# Fitting a helical binder to a partly oily, partly charged surface

Oily side chains gain from being buried, while charged ones pay for leaving water unless they find a partner. A binder must reconcile these demands on this target, a CRISPR type III-associated domain protein from the FCB group of bacteria.

Target sequence: MNIKYKITFFGDWHCGSGLSSGVDVDLLVIKDENNLPFIPGKTIKGLVREAVEEINQLSKSDDDETKEMIHQAFGYFDKKNKEATKGLCFFANAELNEELKKKITEAQFSKYLYRRIASTAINDEGVAEEHSLRRIEVTIPCELYGKIIDVPEELEINIIKGLRFIKRLGQNRNRGLGRCSITIINEGGTK

Starting binder, 64 residues: DDEEIREKLKEMREFLEKNRSDFTDEEYRILQEELDQMEETLDISNLMKYIVHFLDLQDKRKKR

The predicted pose of the binder on its target:
């Protein structure tokens, strides 16, 4: 079965690209071919896995059945045998609404979706370095839509709980970035 | 940081004024109020909602 969900960001967020502009911004966010924001499916998958694992730990029920469900849904790497097991679920990228993407691209409004915030480098003595002011690129609050494909029916509830458990997403979460809420989307009426 | 926000809102208002004829008086008033709120607070947390609203109304007019 498939799970569709919406991420609502309540504040600026940063899903990093690993690139920098070289002159003004040291850390850039990931963007698609139309300069629009998205979150890679691998990033969503990792966060959902982490949430499911934390929910299991908080319930004080760290049983083998739950651990096996996590391995089946997300895959795992067996370090002893150097083997990887592919997870059953496919996590698509989380993107803006498709019609909205077209409208923003046609209007050439993509540049208004980003801004820069200050970040100061600290030397080894814990003192701000002169001329070390750097900026981090962030995406403004928005809604992203994603889906998880081929979810086993017995795992549906665990994955939904994991999605709902996520309240921050992206890098620099300790700086107050990435506040969000994830809700499940019911297609075409009641489910 | 505040200066970047002011520049973005100024540009959004310029787009609204340039495209004034795409909106009814009521639509224009509502969009102006949304921009005024963000300019007063320098809080662009609603900028995406404004952009969606602007583009949806503009598209509605082009289809008539």
């Amino acid at each position: 079965m498939n799970i569709k969900y919406k991420i609502t960001f309540f504040g600026d967020w940063h899903c990093g690209s690993g690139l920098s502009s070289g002159v003004d911004v040291d850390l850039l966010v990931i963007k698609d071919e139309n300069n629009l924001p998205f979150i890679p499916g691998k990033t969503i998958k990792g966060l959902v896995r982490e949430a499911v694992e934390e929910i299991n730990q908080l319930s004080k029920s760290d049983d083998d059945e739950t651990k096996e469900m996590i391995h089946q849904a997300f895959g795992y790497f067996d370090k002893k045998n150097k083997e990887a097991t592919k997870g059953l679920c496919f996590f698509a990228n989380a993107e803006l609404n498709e019609e909205l993407k077209k409208k923003i691209t046609e209007a050439q409004f993509s540049k208004y979706l980003y801004r820069r915030i200050a970040s100061t480098a600290i030397n080894d003595e814990g003192v701000a370095e002169e001329h070390s002011l750097r900026r981090i690129e962030v995406t403004i609050p928005c809604e992203l839509y994603g889906k998880i494909i081929d979810v086993p029916e017995e795992l549906e509830i665990n994955i939904i709980k994991g999605l709902r458990f996520i309240k921050r997403l992206g890098q620099n979460r300790n700086r107050g970035l990435g506040r969000c809420s994830i809700t499940i989307i019911n297609e075409g009426g009641t489910k | 940081d505040d200066e970047e926000i002011r520049e973005k809102l100024k540009e959004m208002r310029e787009f609204l004024e340039k495209n004034r004829s795409d909106f009814t008086d009521e639509e224009y008033r509502i969009l102006q109020e949304e921009l005024d709120q963000m300019e007063e607070t320098l809080d662009i947390s609603n900028l995406m909602k404004y952009i969606v609203h602007f583009l949806d109304l503009q598209d509605k007019r082009k289809k008539r």

The target's site mixes hydrophobic and aromatic residues (L100, I104, F109, Y112, L113, I140) with basic ones (K103, K111, R115). All structures here are computed, so every effect on binding is a prediction, not a measurement.

Each variant is made from the template, the best design so far, and compared with it. Substitutions are always in the binder.

## 1. Positions 21 and 48

S21, in the binder's first helix, has no steady target contact; M48, in its third, rests against target L113 and C142. Would S to K at position 21 with M to A at position 48 be expected to raise or lower binding?

Lower it sharply, most likely. Lysine finds no partner, and alanine only grazes the target. Shortening the methionine probably leaves a hydrophobic hollow unfilled.

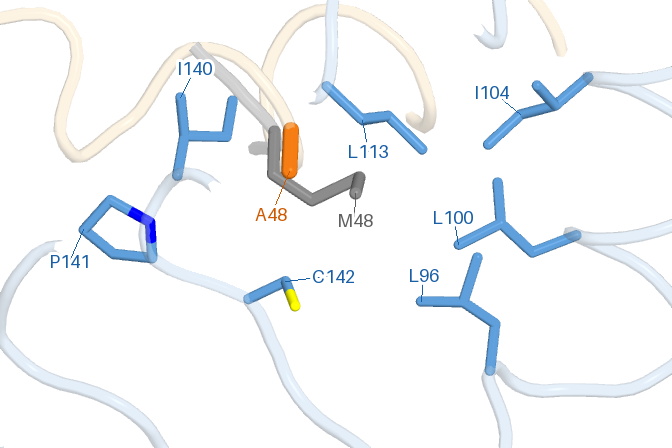
M to A at position 48 near target L113, I140 and C142, with the old side chain gray, the new one orange and target residues blue. Each close-up shows one of several predicted models, with close polar atoms joined by dashes; the discussion ignores those that don't recur across predictions.

## 2. Positions 12 and 55

Binder M12 lies against target F109 and Y112, and binder L55 against target K103, I104 and F109. Is M to V at position 12 with L to I at position 55 likely to strengthen binding?

No, it probably weakens it greatly. Both positions lose F109, and valine hardly reaches Y112. These side chains branch close to the backbone, which may limit their reach and strain the helices.

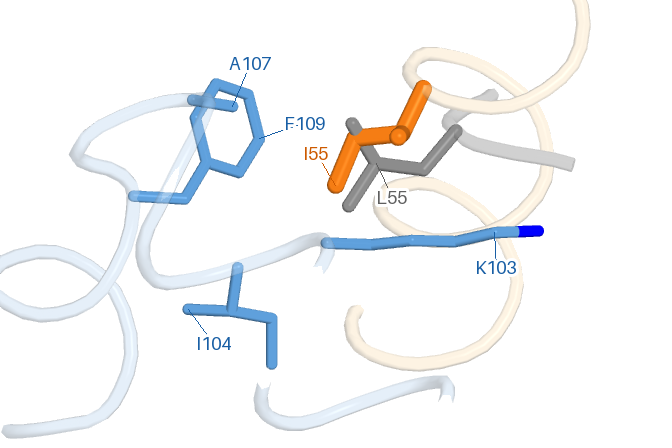
L to I at position 55 beside target K103, I104 and F109.

## 3. Positions 4 and 55

Binder E4 touches target R115 and hydrogen-bonds to the R116 backbone; binder L55 covers target K103, I104 and F109. Consider E to Y at position 4 with L to M at position 55. Does it raise, lower or preserve binding?

It lowers predicted binding greatly. Methionine keeps leucine's partners. Tyrosine keeps R115 but trades the backbone bond for one to target D12, perhaps a poor exchange.

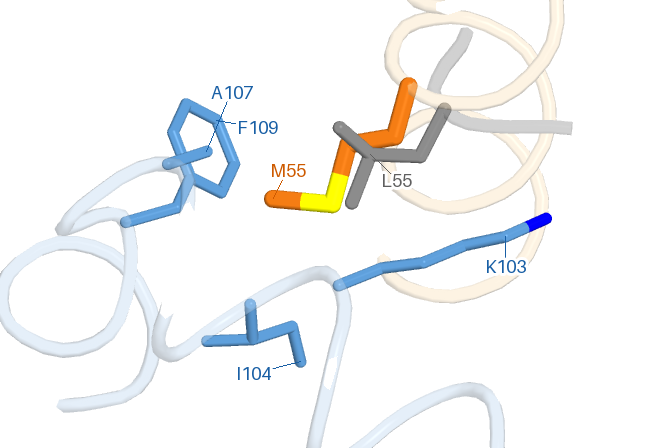
L to M at position 55 beside target K103, I104 and F109.

## 4. Positions 4 and 11

Binder E4 meets target R115 and R116, while binder E11 touches and hydrogen-bonds to target Y112. Suppose you could order E to F at position 4 with E to D at position 11. Would it bind better or worse?

Much worse, by prediction. Aspartate retains the Y112 contacts. Phenylalanine lies against R115 but cannot hydrogen-bond to R116, again suggesting that a ring replaces glutamate poorly here.

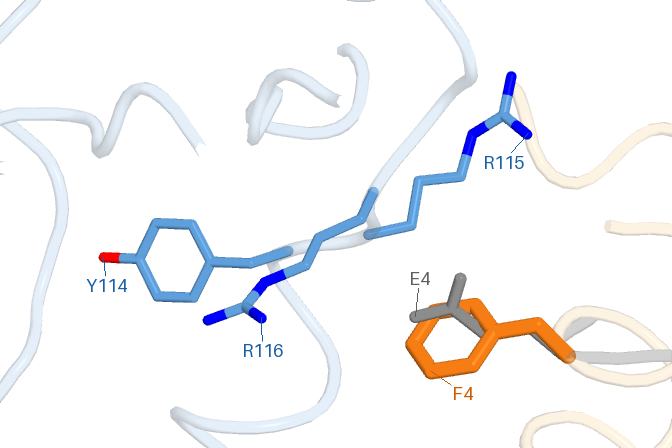
E to F at position 4 near target R115 and R116.

## 5. Positions 8 and 59

Binder K8 touches target Y112 and hydrogen-bonds to the K111 and Y114 backbone. Binder D59 forms a salt bridge with target K103, near the like-charged E99. Would K to A at position 8 with D to N at position 59 be expected to raise or lower binding?

Lower it substantially, most likely. Alanine loses contact, and neutral asparagine only brushes K103. Lost packing and lost charge pairing may both contribute.

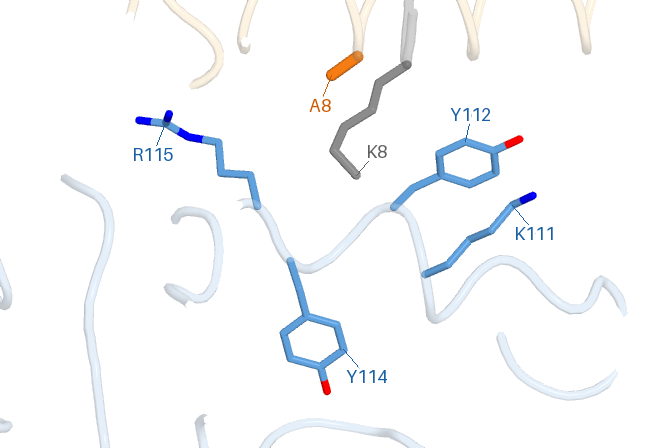
K to A at position 8 near target K111, Y112 and Y114.

## 6. Positions 11 and 55

Binder E11 hydrogen-bonds to target Y112, and binder L55 sits against target K103, I104 and F109. Is E to Q at position 11 with L to M at position 55 likely to strengthen binding?

No, it probably weakens it. Both replacements keep their partners, but binder F15 leaves target Y112 and binder F54 leaves target F109. Even conservative changes may disturb neighboring packing.

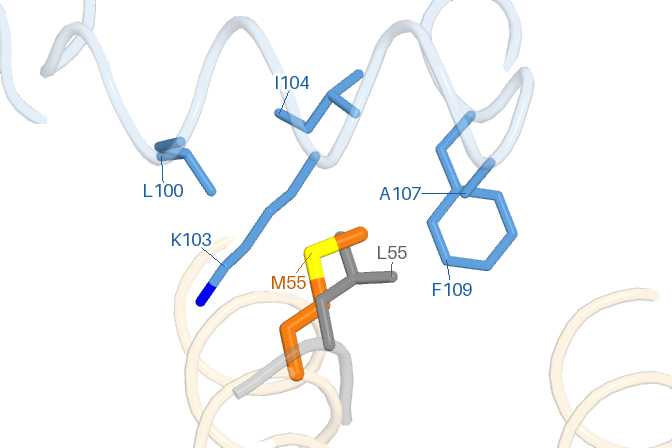
L to M at position 55 among target L100, K103, I104 and F109.

## 7. Positions 11 and 51

Binder E11 bonds to target Y112; binder I51 skims target I104, F109, Y112 and L113. Consider E to L at position 11 with I to F at position 51. Does it raise, lower or preserve binding?

The modeled binding falls steeply. Phenylalanine settles against I104 and F109, but leucine touches Y112 without a hydrogen bond, and binder K8 and F15 lose their packing there. The added bulk may displace the first helix.

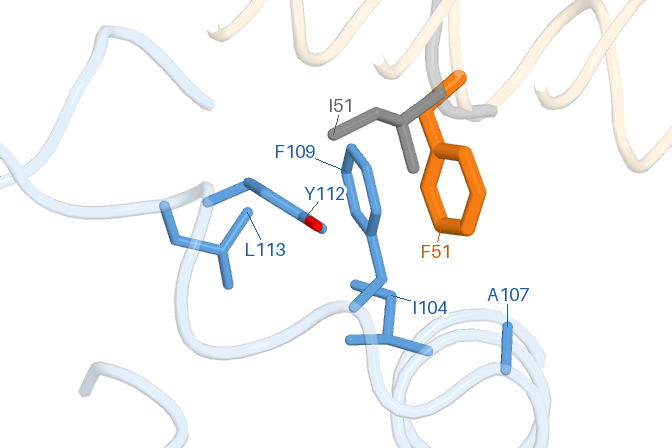
I to F at position 51 among target I104, F109, Y112 and L113.

## 8. Positions 45 and 51

Binder S45, in a loop, grazes target P141, and binder I51 lightly touches the patch around target F109. Would a variant with S to M at position 45 and I to L at position 51 bind better or worse?

Far worse, the prediction says. Methionine reaches target F10 and P141, and leucine meets F109, while binder F15 slips off target Y112. These contacts do not explain so large a drop.

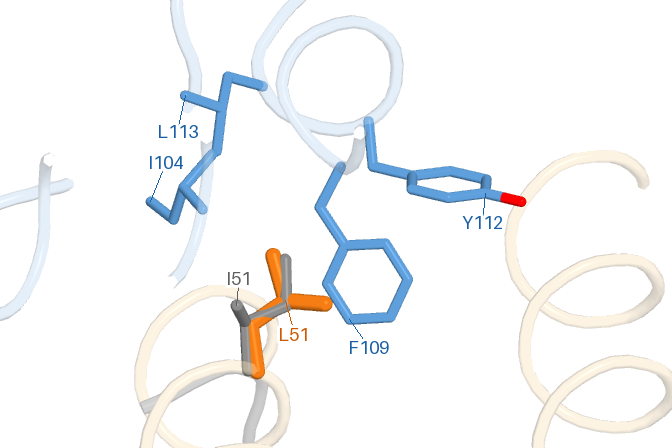
I to L at position 51 near target I104, F109 and Y112.

## 9. Positions 15 and 45

Binder F15 rests on target F109 and Y112, and binder S45 just reaches target P141. Would F to H at position 15 with S to N at position 45 be expected to raise or lower binding?

Lower it greatly, most likely. Histidine keeps both aromatic partners, and asparagine skims target F10, G11 and P141. Binder E4 moves off target R115 and binder E11 loses its hydrogen bond, suggesting a shifted helix that either substitution could cause.

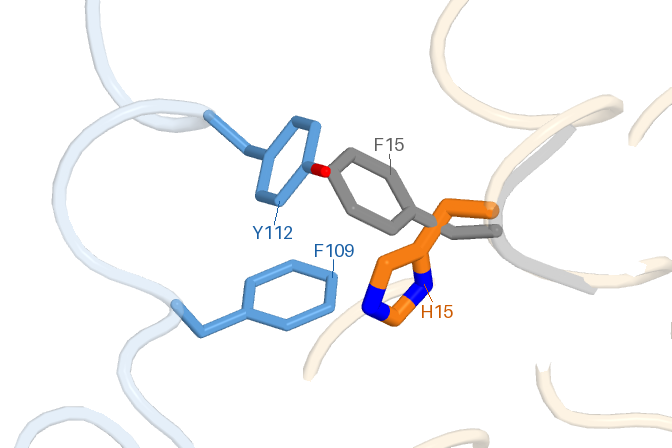
F to H at position 15 beside target F109 and Y112, with the old binder laid onto the new pose.

## 10. Positions 7 and 8

Binder E7 has no steady contact, while binder K8 touches target Y112 and bonds to the nearby backbone. Is E to Q at position 7 with K to I at position 8 likely to strengthen binding?

Yes, likely, and this variant becomes the template. Glutamine stays clear of the target; isoleucine packs against Y112 without the backbone bonds. Removing a positive charge near target K111 and R115 may help, though neither substitution is tested alone.

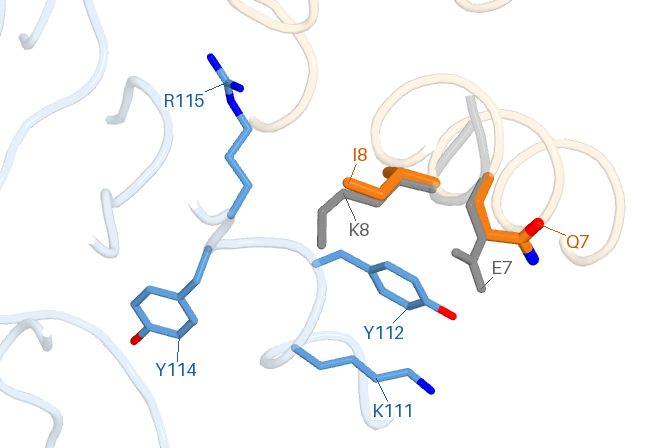
K to I at position 8 and E to Q at position 7 near target K111, Y112 and R115.

## 11. Positions 44 and 48

In the new template, loop residue I44 grazes target R115 and I140, and M48 nestles against target I104, L113 and C142. Consider I to R at position 44 with M to N at position 48. Does it raise, lower or preserve binding?

It lowers predicted binding severely, and the binder cannot be placed reliably. Arginine may repel R115, and polar asparagine probably suits the oily hollow poorly.

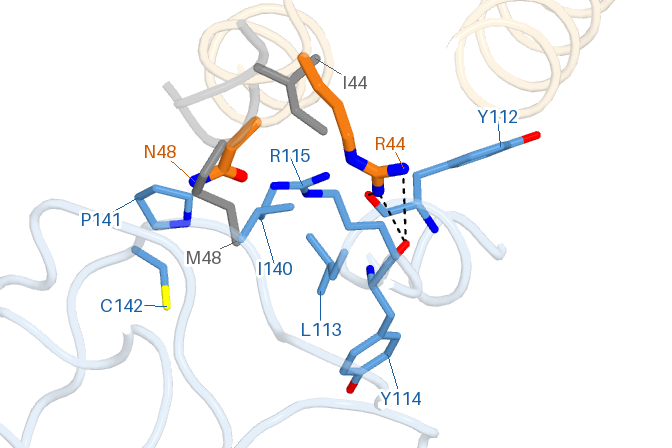
M to N at position 48 and I to R at position 44 near target L113, R115, I140 and C142.

## 12. Positions 11 and 59

Binder E11 hydrogen-bonds to target Y112, and binder D59 pairs with target K103. If you ordered E to S at position 11 with D to V at position 59, should you expect better or worse binding?

Expect much worse. Serine touches Y112 without bonding to it, valine loses the target, and binder I8 and F15 also leave Y112. Polar anchors on both helices disappear, a plausible cause.

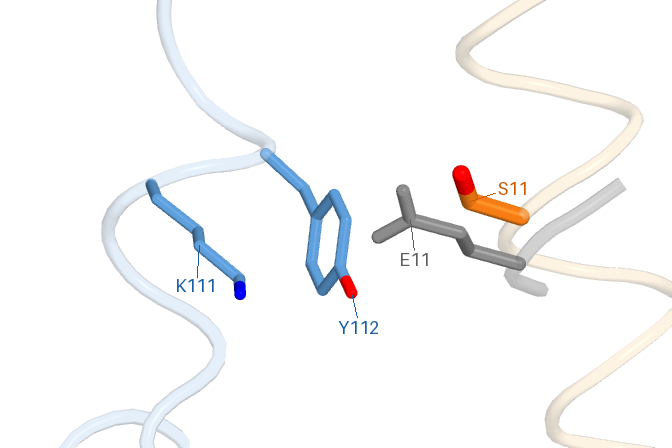
E to S at position 11 near target K111 and Y112.

## 13. Positions 15 and 44

Binder F15 contacts target F109 and Y112; binder I44 brushes target R115 and I140. Would F to Y at position 15 with I to E at position 44 be expected to raise or lower binding?

Lower it, most likely. Tyrosine keeps both ring contacts. Glutamate forms a salt bridge with R115 but approaches the negative target D12, and binder E4 loses its R115 packing, which together may outweigh the gain.

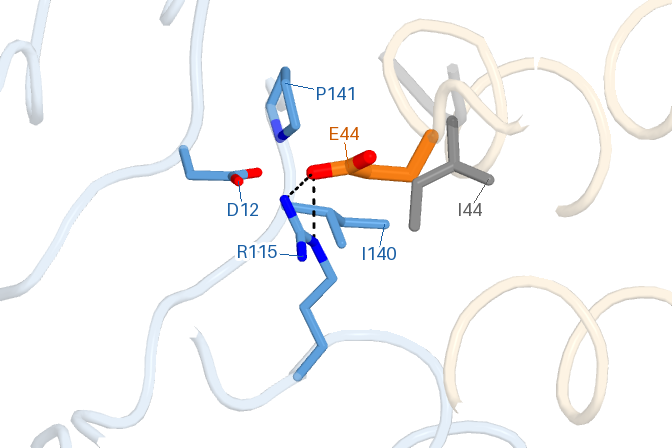
I to E at position 44 near target D12 and R115.

## 14. Positions 47 and 59

Binder L47, in the third helix, leans on target I140, and binder D59 pairs with target K103. Is L to P at position 47 with D to N at position 59 likely to strengthen binding?

No, it probably weakens it drastically, and no dependable bound arrangement emerges. Proline may distort the helix, while asparagine cannot form the salt bridge.

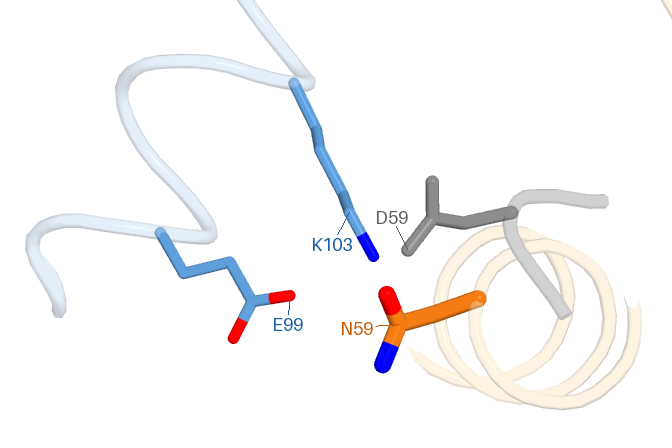
D to N at position 59 near target E99 and K103.

## 15. Positions 51 and 52

Binder I51 now packs against target F109, and binder V52 against target L100. Consider I to M at position 51 with V to A at position 52. Does it raise, lower or preserve binding?

It roughly preserves predicted binding, and the template stays. Methionine keeps F109, while alanine only grazes L100. Close packing at position 52 may be dispensable, or the changes may offset each other.

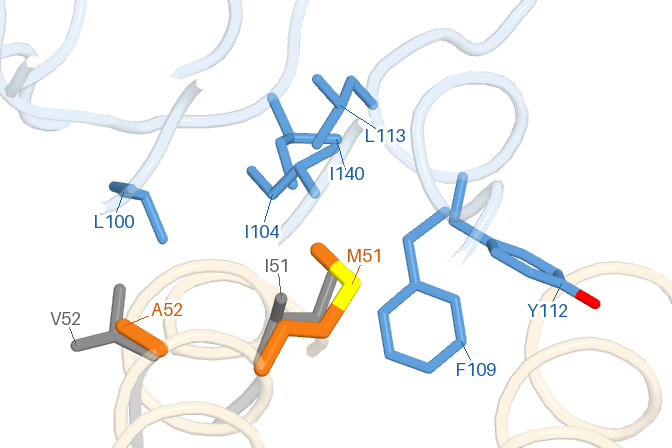
I to M at position 51 and V to A at position 52 near target L100, I104 and F109.

## 16. Positions 15 and 54

Binder F15 and F54 both touch target F109, and F15 also meets Y112. Would a variant with F to R at position 15 and F to P at position 54 bind better or worse?

Far worse, in the model. Arginine keeps only F109, and proline loses contact. The aromatic cluster is dismantled, and proline probably disrupts the third helix.

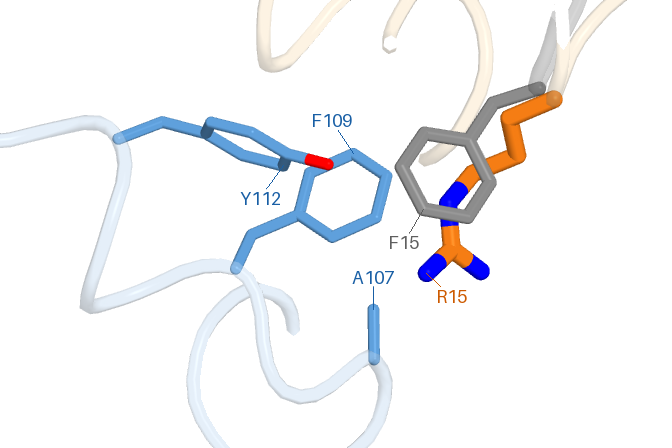
F to R at position 15 beside target F109 and Y112.

## 17. Positions 44 and 56

Binder I44 skims target R115 and I140, and binder D56 forms a salt bridge with target K103. Would I to V at position 44 with D to V at position 56 be expected to raise or lower binding?

Lower it, most likely. V44 just brushes target D12 and P141. V56 touches K103 but cannot balance its charge, a likely cost.

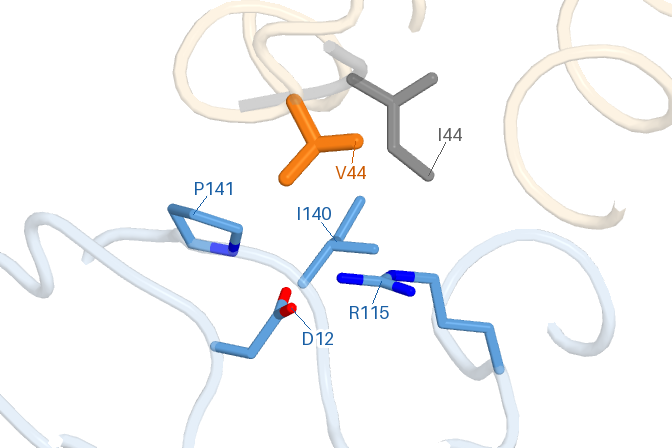
I to V at position 44 near target D12, R115 and P141.

## 18. Positions 15 and 52

Binder F15 lies against target F109 and Y112, and binder V52 against target L100. Is F to H at position 15 with V to T at position 52 likely to strengthen binding?

Yes, likely, and this variant becomes the template. Threonine, shaped like valine, keeps L100. Histidine keeps both rings and adds a hydrogen bond to Y112, which may help. That bond is absent in variant 9, which has the same histidine and fares poorly, so context appears to matter.

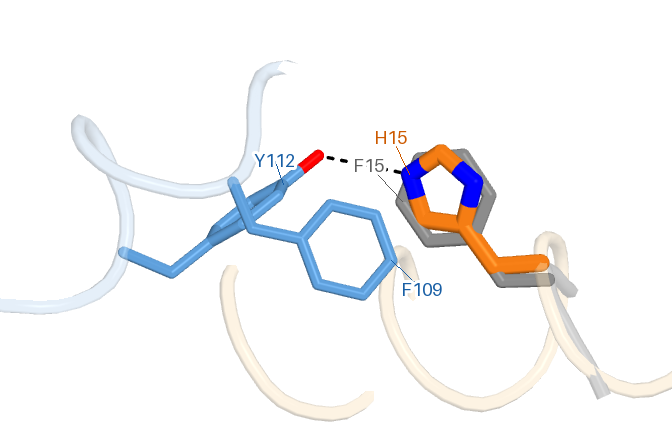
F to H at position 15 beside target F109 and Y112.

## What this target wants

Variant 18 is the best design overall, with a confidently modeled interface and far better predicted binding than the start. It carries Q7, I8, H15 and T52.

Final binder: DDEEIRQILKEMREHLEKNRSDFTDEEYRILQEELDQMEETLDISNLMKYITHFLDLQDKRKKR

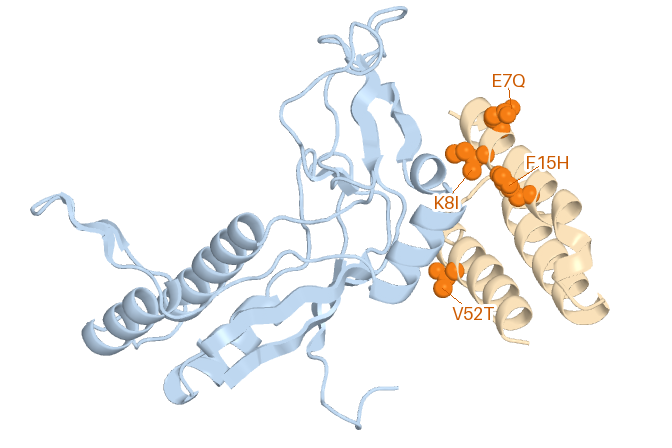
The final complex, with the target pale blue, the binder pale orange and side chains that differ from the start as orange spheres.

Substitutions come in pairs throughout, so preferences at single positions are inferences. The predictions favor a hydrophobic core on the binder's third helix: L47 against target I140, a long nonpolar M48 against target L96, L113, I140 and C142, and I51, F54 and L55 around target F109. Position 52 appears more tolerant. Acidic side chains are favored at positions 56 and 59, facing target K103.

On the first helix, the predictions favor surrounding target Y112 with a hydrogen-bonding glutamate at position 11, methionine at 12 and a ring at 15, ideally one that also hydrogen-bonds. Glutamate at position 4 holds the target's R116 backbone, and position 8 can be hydrophobic if it is not too small.

They disfavor helical prolines, small or polar residues at position 48, aromatics at 4, replacing L55, and neutralizing the partners of target K103. Changes at loop positions 44 and 45 also accompany predicted losses, even when they add contacts.